Student: What is the starting design, and how does it sit on its target?

Tutor: It is a helical minibinder of 82 residues against an archaeal Roadblock/LAMTOR2 domain-containing protein. The structures here are computed, so every effect on binding is a prediction, not a measurement.

Target: MSELSAVKSALDRIEAMEHVTDAALISRGGMFVMGSTPAEAHRETFSAMCAIILGAGQTVTADMRDRMERVKVMMGEKDLILMGAGPKYLVAVTSDSGVDEDKLDLEARDLTDRIESVL

Starting design: MTAREIFDELLMLIQENGAKGFKLDAKYMLKVALGIEKGDEEEVEKVMKEFLKELRKYFYDDNKEMRELYEELKKLLEEEDN

Modelled complex:
């Protein structure tokens, strides 16, 4: 079994979660890797902006000597949730407020484990 | 590695340098993404060259991996000019 297909399968599970509309794997350098981005968004700019947002959060929380778990941008009808996926990647999830965040955390950890087994 | 992949690795390497690293990262992540979105290969190359100049000025001596990636990207960008 391809290790890359295991990563895609894990990301597909996140995308398939109830209340989730998009899930994207993005490098911490802002490069889109795989998954889906909101139809309204330009994929490359969306990916770069997600990495910028996460990086700002990590910069601020490191100065406060605390660990950042996720960044959540709450919009009128959607939430954008950004989570680290190991040292080189992040996952960007678009959802509504009903998403099961505990399950999302577990699925993001599984995705991270799969990414690290490939690299 | 492609030029884009090397550029991406360099961006990730400087993230450990706090706000100074973040400032450079954010600027060049956005500039390169805009160039790619427009399909403007010359602008993308120009942005990457600008990034290398700033990287060399502030971060070049940080570690061996950064120096090696810097030199490889510089080489690839010069080959595309020819």
């Amino acid at each position: 079994m391809s290790e890359l297909s295991a990563v895609k399968s894990a990301l597909d599970r996140i995308e398939a979660m109830e209340h989730v509309t998009d899930a994207a794997l993005i490098s911490r350098g802002g490069m889109f890797v795989m998954g889906s981005t909101p139809a309204e968004a330009h994929r490359e700019t969306f990916s770069a902006m997600c990495a910028i947002i996460l990086g700002a959060g990590q910069t601020v929380t490191a100065d406060m000597r605390d660990r950042m778990e996720r960044v959540k941008v709450m919009m009128g009808e959607k939430d954008l949730i950004l989570m680290g996926a190991g040292p080189k990647y992040l996952v960007a999830v678009t959802s509504d407020s009903g998403v099961d965040e505990d399950k999302l955390d577990l699925e993001a950890r599984d995705l991270t484990d799969r990414i690290e087994s490939v690299l | 590695m492609t030029a884009r992949e090397i550029f991406d690795e360099l961006l990730m390497l400087i993230q450990e340098n706090g706000a100074k690293g973040f400032k450079l990262d954010a600027k060049y992540m956005l500039k390169v993404a805009l160039g790619i979105e427009k399909g403007d290969e010359e602008e993308v190359e120009k942005v990457m060259k600008e990034f290398l100049k700033e990287l060399r000025k502030y971060f070049y001596d940080d570690n061996k991996e950064m120096r090696e990636l810097y030199e490889e990207l510089k080489k690839l960008l010069e080959e595309e000019d020819n």

The binder's first helix lies along the target's Ser27 to Met31 stretch and reaches target Lys88. Its second helix rests on the target helix bearing Glu44, Met49 and Ile52. Each step mutates the binder's baseline, the best design so far.

Student: What happens with isoleucine 14 to alanine and glutamate 37 to aspartate?

Tutor: Predicted binding is improved, and both enter the baseline. Glu37, on the second helix, hydrogen bonds to target His42 and Thr45. The shorter Asp37 gives up the His42 bond but keeps the one to Thr45 and adds bonds to the backbone of target Glu44 and Thr45. It may be capping the start of that helix, where backbone NH groups welcome a carboxylate. Position 14 has no lasting target contact, though its share cannot be separated out.

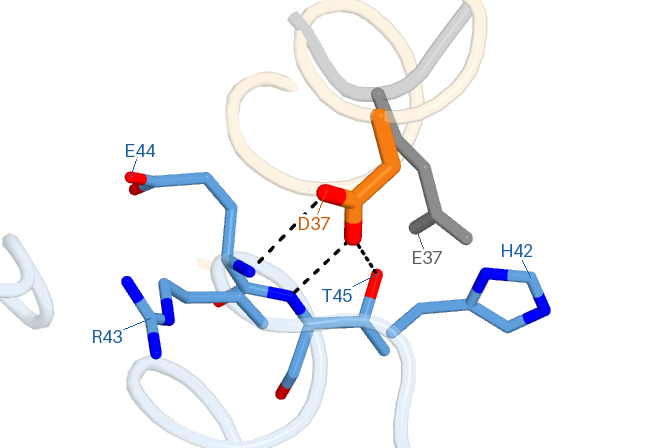
Glutamate 37 to aspartate beside target His42, Glu44 and Thr45, with the old side chain gray, the new one orange and target residues blue. These views use one predicted model apiece and draw its polar contacts as dashes; the discussion ignores those that don't recur across predictions.

Student: And phenylalanine 22 to isoleucine with aspartate 37 to serine?

Tutor: These are expected to hurt badly, so the baseline stays. The variant has no reliable placement on the target. In the baseline, Phe22 covers target Ile52, Gly55 and Ala56 at one end of the second helix, and Asp37 holds the other end. Losing the broad ring, the carboxylate or both could be responsible.

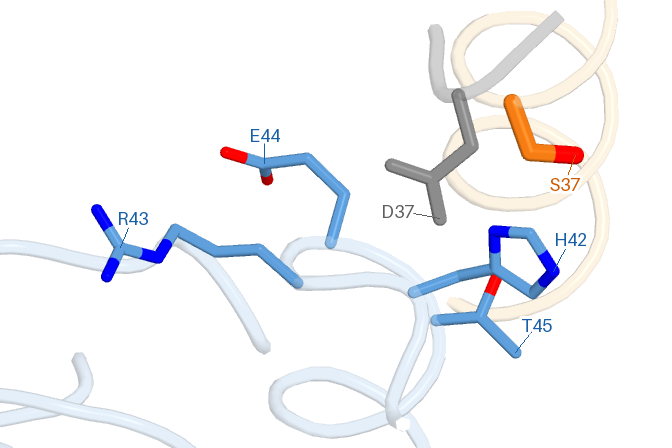
Aspartate 37 to serine near target His42, Glu44 and Thr45, with the variant laid onto the earlier pose.

Student: What about leucine 30 to proline, within the second helix?

Tutor: It is expected to help and is kept. Leu30 touches target Met49, while Pro30 touches both Met49 and Ile52, as binder Ala26 eases away from Ile52. Proline usually strains a helix, but its compact nonpolar ring may nestle well against this hydrophobic patch.

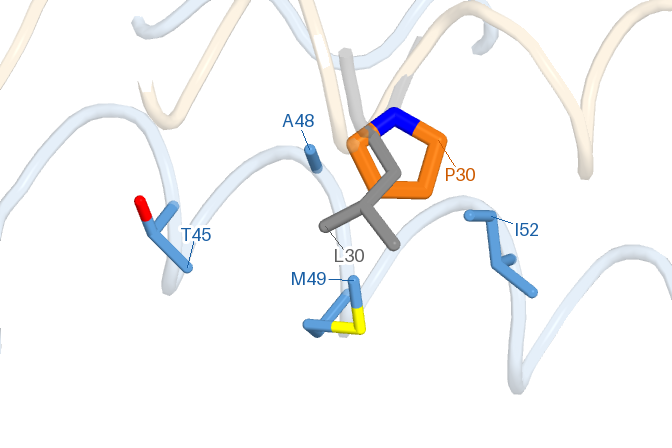
Leucine 30 to proline beside target Met49 and Ile52.

Student: How does methionine 12 to isoleucine do?

Tutor: Predicted binding is improved, and Ile12 joins the baseline. Both side chains reach from the first helix to target Arg28 and Lys88, whose long carbon stems can accept nonpolar neighbors. With the partners unchanged, the contacts do not explain the gain.

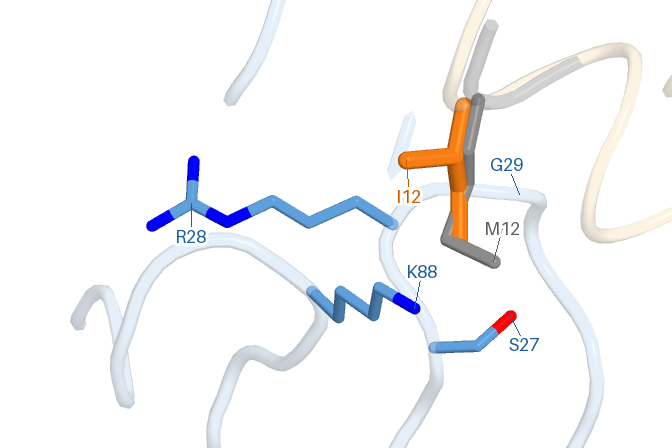
Methionine 12 to isoleucine near target Arg28 and Lys88.

Student: Suppose we take arginine 4 to methionine and methionine 29 to glutamine.

Tutor: Predicted binding is greatly reduced, and neither is kept. Met4 only grazes target Met31, which Arg4 lies against. On the second helix, Met29 fits among target Gly29, Gly30, Ala48 and Ile52. Gln29 gains a hydrogen bond to the Gly29 backbone but loses Gly30. Burying a polar amide there may cost more than the bond repays, although position 4 could also contribute.

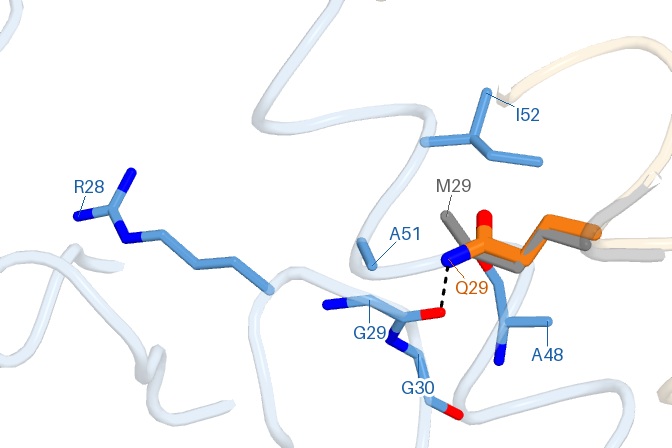
Methionine 29 to glutamine among target Gly29, Gly30, Ala48 and Ile52.

Student: What of aspartate 8 to glutamate and glutamate 9 to arginine?

Tutor: The pair is expected to hurt a great deal and is dropped. Glu8 preserves Asp8's hydrogen bond to target Ser27. But Glu9 forms a salt bridge with target Lys88, and Arg9 puts a positive charge beside that lysine instead. Repulsion is the likelier cause, despite a new salt bridge from binder Arg4 to target Glu44.

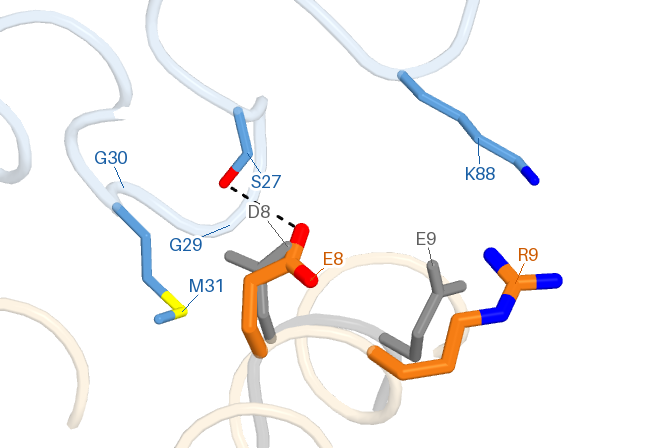
Aspartate 8 to glutamate and glutamate 9 to arginine near target Ser27, Met31 and Lys88.

Student: And alanine 26 to methionine?

Tutor: Predicted binding is essentially unchanged, so Ala26 stays. Either side chain merely brushes target Ile52, so the added length seems to find little to grip.

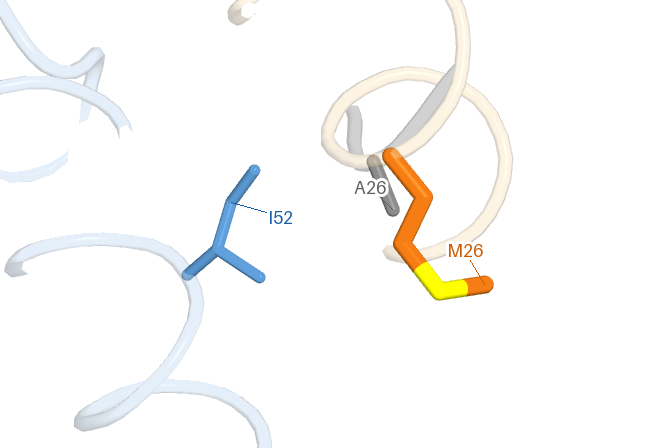
Alanine 26 to methionine beside target Ile52.

Student: What comes of arginine 4 to tyrosine with isoleucine 36 to methionine?

Tutor: Together they are expected to help, and both carry forward. Tyr4 keeps the contact with target Met31 and also reaches target Glu44, forming a hydrogen bond. Met36, like Ile36, rests against Glu44. Some first-helix contacts with target Arg28 and Gly29 fade. The tyrosine's extra contacts are a plausible benefit, but neither mutation appears alone.

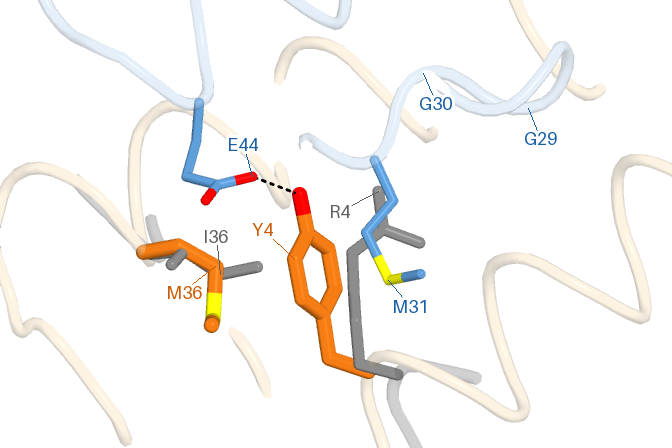
Arginine 4 to tyrosine and isoleucine 36 to methionine near target Met31 and Glu44.

Student: How about isoleucine 12 to glutamine and methionine 29 to glutamine?

Tutor: Predicted binding is sharply reduced, and the baseline stands. The binder shifts: Gln29 leaves the methionine's site around target Gly29 and Ala48 to bond with the backbone of target Phe32. Gln12 skims target His42, whereas Ile12 lightly touches the Arg28 and Lys88 region. Both variants with Gln29 fare poorly, suggesting a nonpolar preference, though each carries a second mutation.

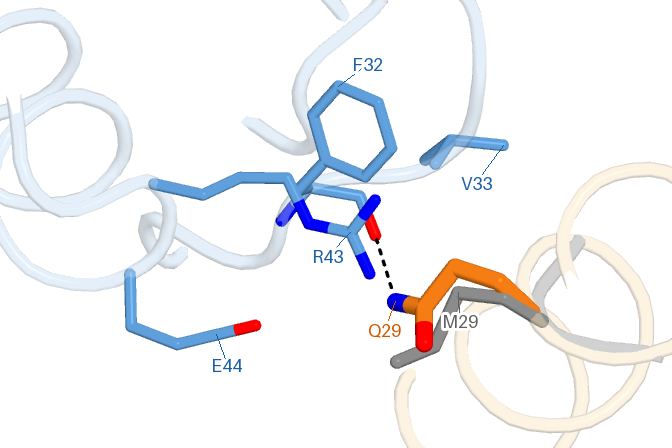
Methionine 29 to glutamine near target Phe32 and Glu44, with the old binder laid onto the new pose.

Student: And proline 30 to isoleucine with aspartate 37 to lysine?

Tutor: That combination is expected to hurt severely and is set aside. Ile30 retains the proline's partners, target Met49 and Ile52. Lys37 bonds to target His42 but loses all of the aspartate's bonds to Glu44 and Thr45. An ammonium group cannot accept hydrogen bonds from backbone NH groups, which makes position 37 the stronger suspect.

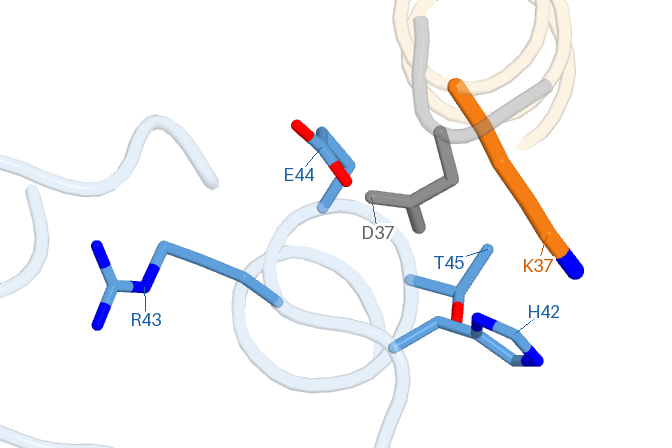
Aspartate 37 to lysine beside target His42, Glu44 and Thr45.

Student: What do alanine 3 to isoleucine and phenylalanine 7 to tyrosine do?

Tutor: Predicted binding is improved, and the baseline takes both. Position 3 stays off the target, while Tyr7 gains a contact with target Met31 that Phe7 lacks. Binder Asp8 now bonds to the target's Gly29 backbone, and Leu11 and Ile12 regain target Gly29 and Arg28, although Tyr4 lets go of Glu44. The first helix may be better seated, through either mutation.

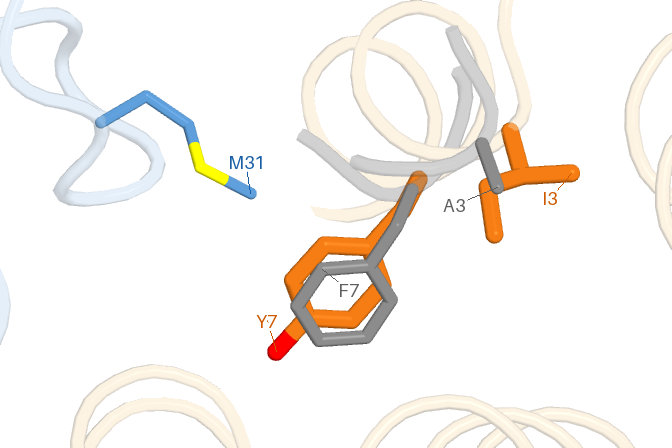
Phenylalanine 7 to tyrosine and alanine 3 to isoleucine, with target Met31.

Student: What about leucine 34 to isoleucine?

Tutor: It leaves predicted binding about the same and is not adopted. Both isomers only graze target Thr45 from the second helix, so their branching probably matters little.

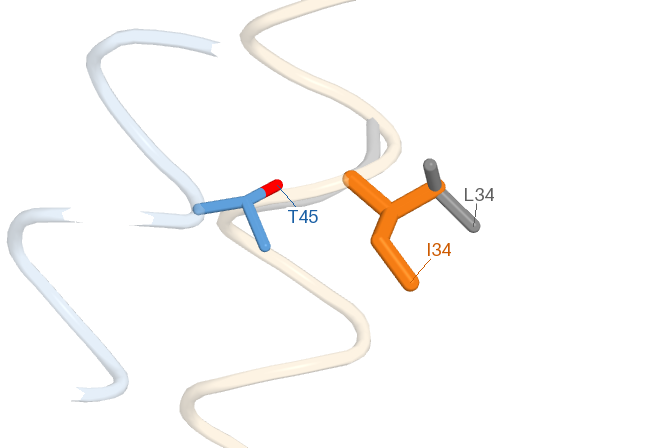
Leucine 34 to isoleucine near target Thr45.

Student: And alanine 26 to glutamate with proline 30 to lysine?

Tutor: Predicted binding is much reduced, so both are discarded. Glu26 presses on target Ile52 more than the alanine does, while Lys30 keeps target Met49 but loses Ile52. Two charges now face a hydrophobic patch, which probably compensates poorly for the water they must shed.

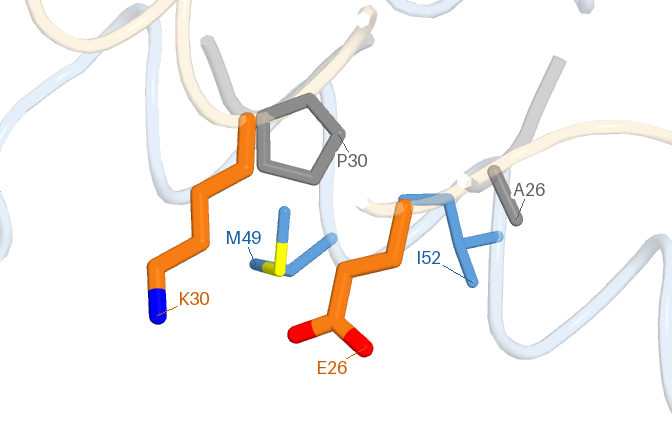
Proline 30 to lysine and alanine 26 to glutamate beside target Met49 and Ile52.

Student: How does glycine 35 to alanine fare?

Tutor: There is no real change in predicted binding, and Gly35 remains. Alanine generally favors a helix, but neither residue holds a contact with the target.

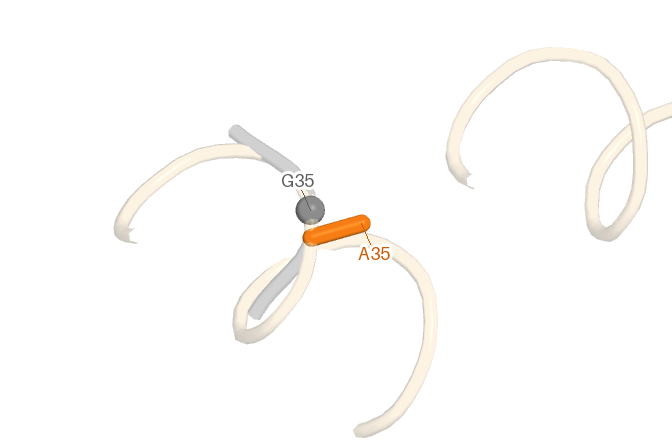
Glycine 35 to alanine, with no target residue close enough to draw.

Student: What about lysine 23 to alanine and leucine 76 to alanine?

Tutor: They are expected neither to help nor to hurt, and the baseline stays. These positions, on the second and fourth helices, make no sustained target contact before or after.

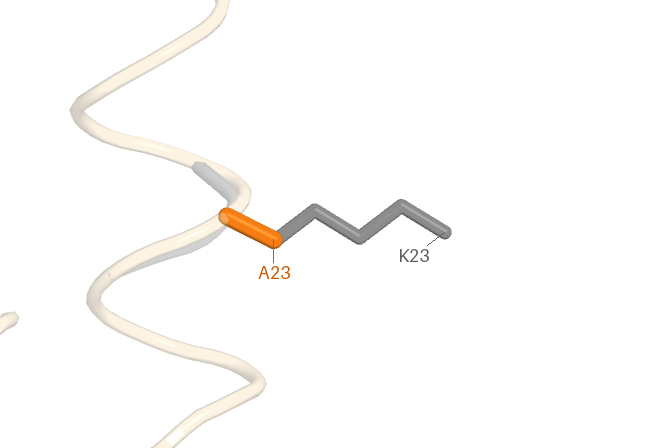
Lysine 23 to alanine, with no target residue close enough to draw.

Student: And leucine 11 to phenylalanine with methionine 29 to tyrosine?

Tutor: Expect them to hurt predicted binding greatly, so neither is kept. No dependable pose emerges. In the baseline, Leu11 and Met29 both lie against target Gly29, with Met29 also meeting Ala48 and Ile52. Glycine lets the chains approach closely, so one or both rings may be too bulky.

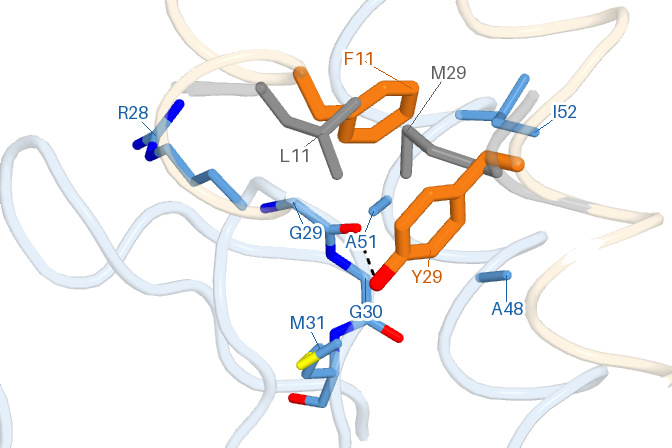
Methionine 29 to tyrosine and leucine 11 to phenylalanine around target Gly29, Ala48 and Ile52.

Student: What follows from isoleucine 12 to methionine and arginine 56 to lysine?

Tutor: Predicted binding is roughly unchanged, and the baseline holds. Met12 meets target Arg28 and Lys88 just as Ile12 does, and position 56, on the third helix, is outside the interface. Isoleucine's earlier advantage may therefore depend on the surrounding sequence.

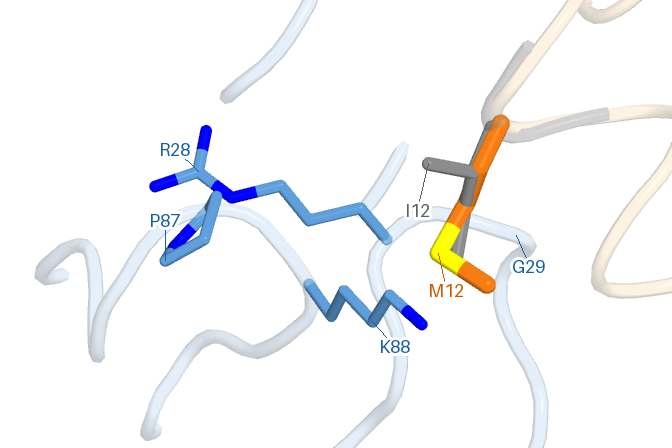
Isoleucine 12 to methionine near target Arg28 and Lys88.

Student: And asparagine 17 to glutamine with tyrosine 58 to lysine?

Tutor: Predicted binding barely moves, and they are not adopted. Neither position, on the first and third helices respectively, engages the target with either side chain.

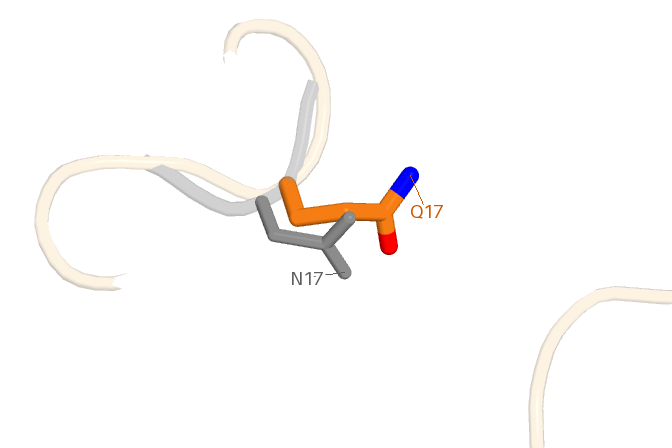
Asparagine 17 to glutamine, with no target residue close enough to draw.

Student: Which design comes out best overall?

Tutor: The one carrying Ile3, Tyr4, Tyr7, Ile12, Ala14, Pro30, Met36 and Asp37. Its predicted binding is greatly improved over the start, and its interface is modeled with confidence.

Final design: MTIYEIYDELLILAQENGAKGFKLDAKYMPKVALGMDKGDEEEVEKVMKEFLKELRKYFYDDNKEMRELYEELKKLLEEEDN

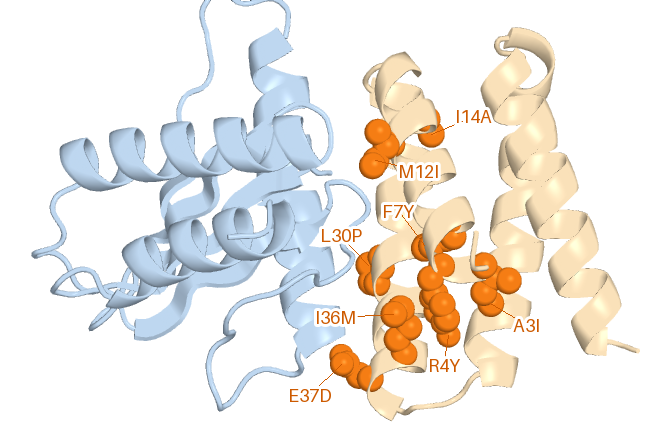
The final complex, with the target pale blue, the binder pale orange and side chains that differ from the start as orange spheres.

Student: So what does this target want from a binder?

Tutor: On the binder's first helix, the predictions favor tyrosines at 4 and 7 against target Met31, Asp8 bonding to target Ser27 and Gly29, and an acid at 9 facing target Lys88. Leu11 covers target Gly29, while a nonpolar residue at 12 and the backbone bond from Gln15 hold target Arg28.

On the second helix, they favor Phe22, a flexible nonpolar Met29 and a compact Pro30 around target Ile52. Ala33 and Met36 rest on target Glu44, and a short carboxylate at 37 bonds to the backbone of target Glu44 and Thr45.

They disfavor a positive charge facing target Lys88, charges over target Met49 and Ile52, glutamine at binder position 29, large rings crowding target Gly29, and serine or lysine in place of Asp37. Those warnings all come from paired mutations, so the blame on any single residue is an inference.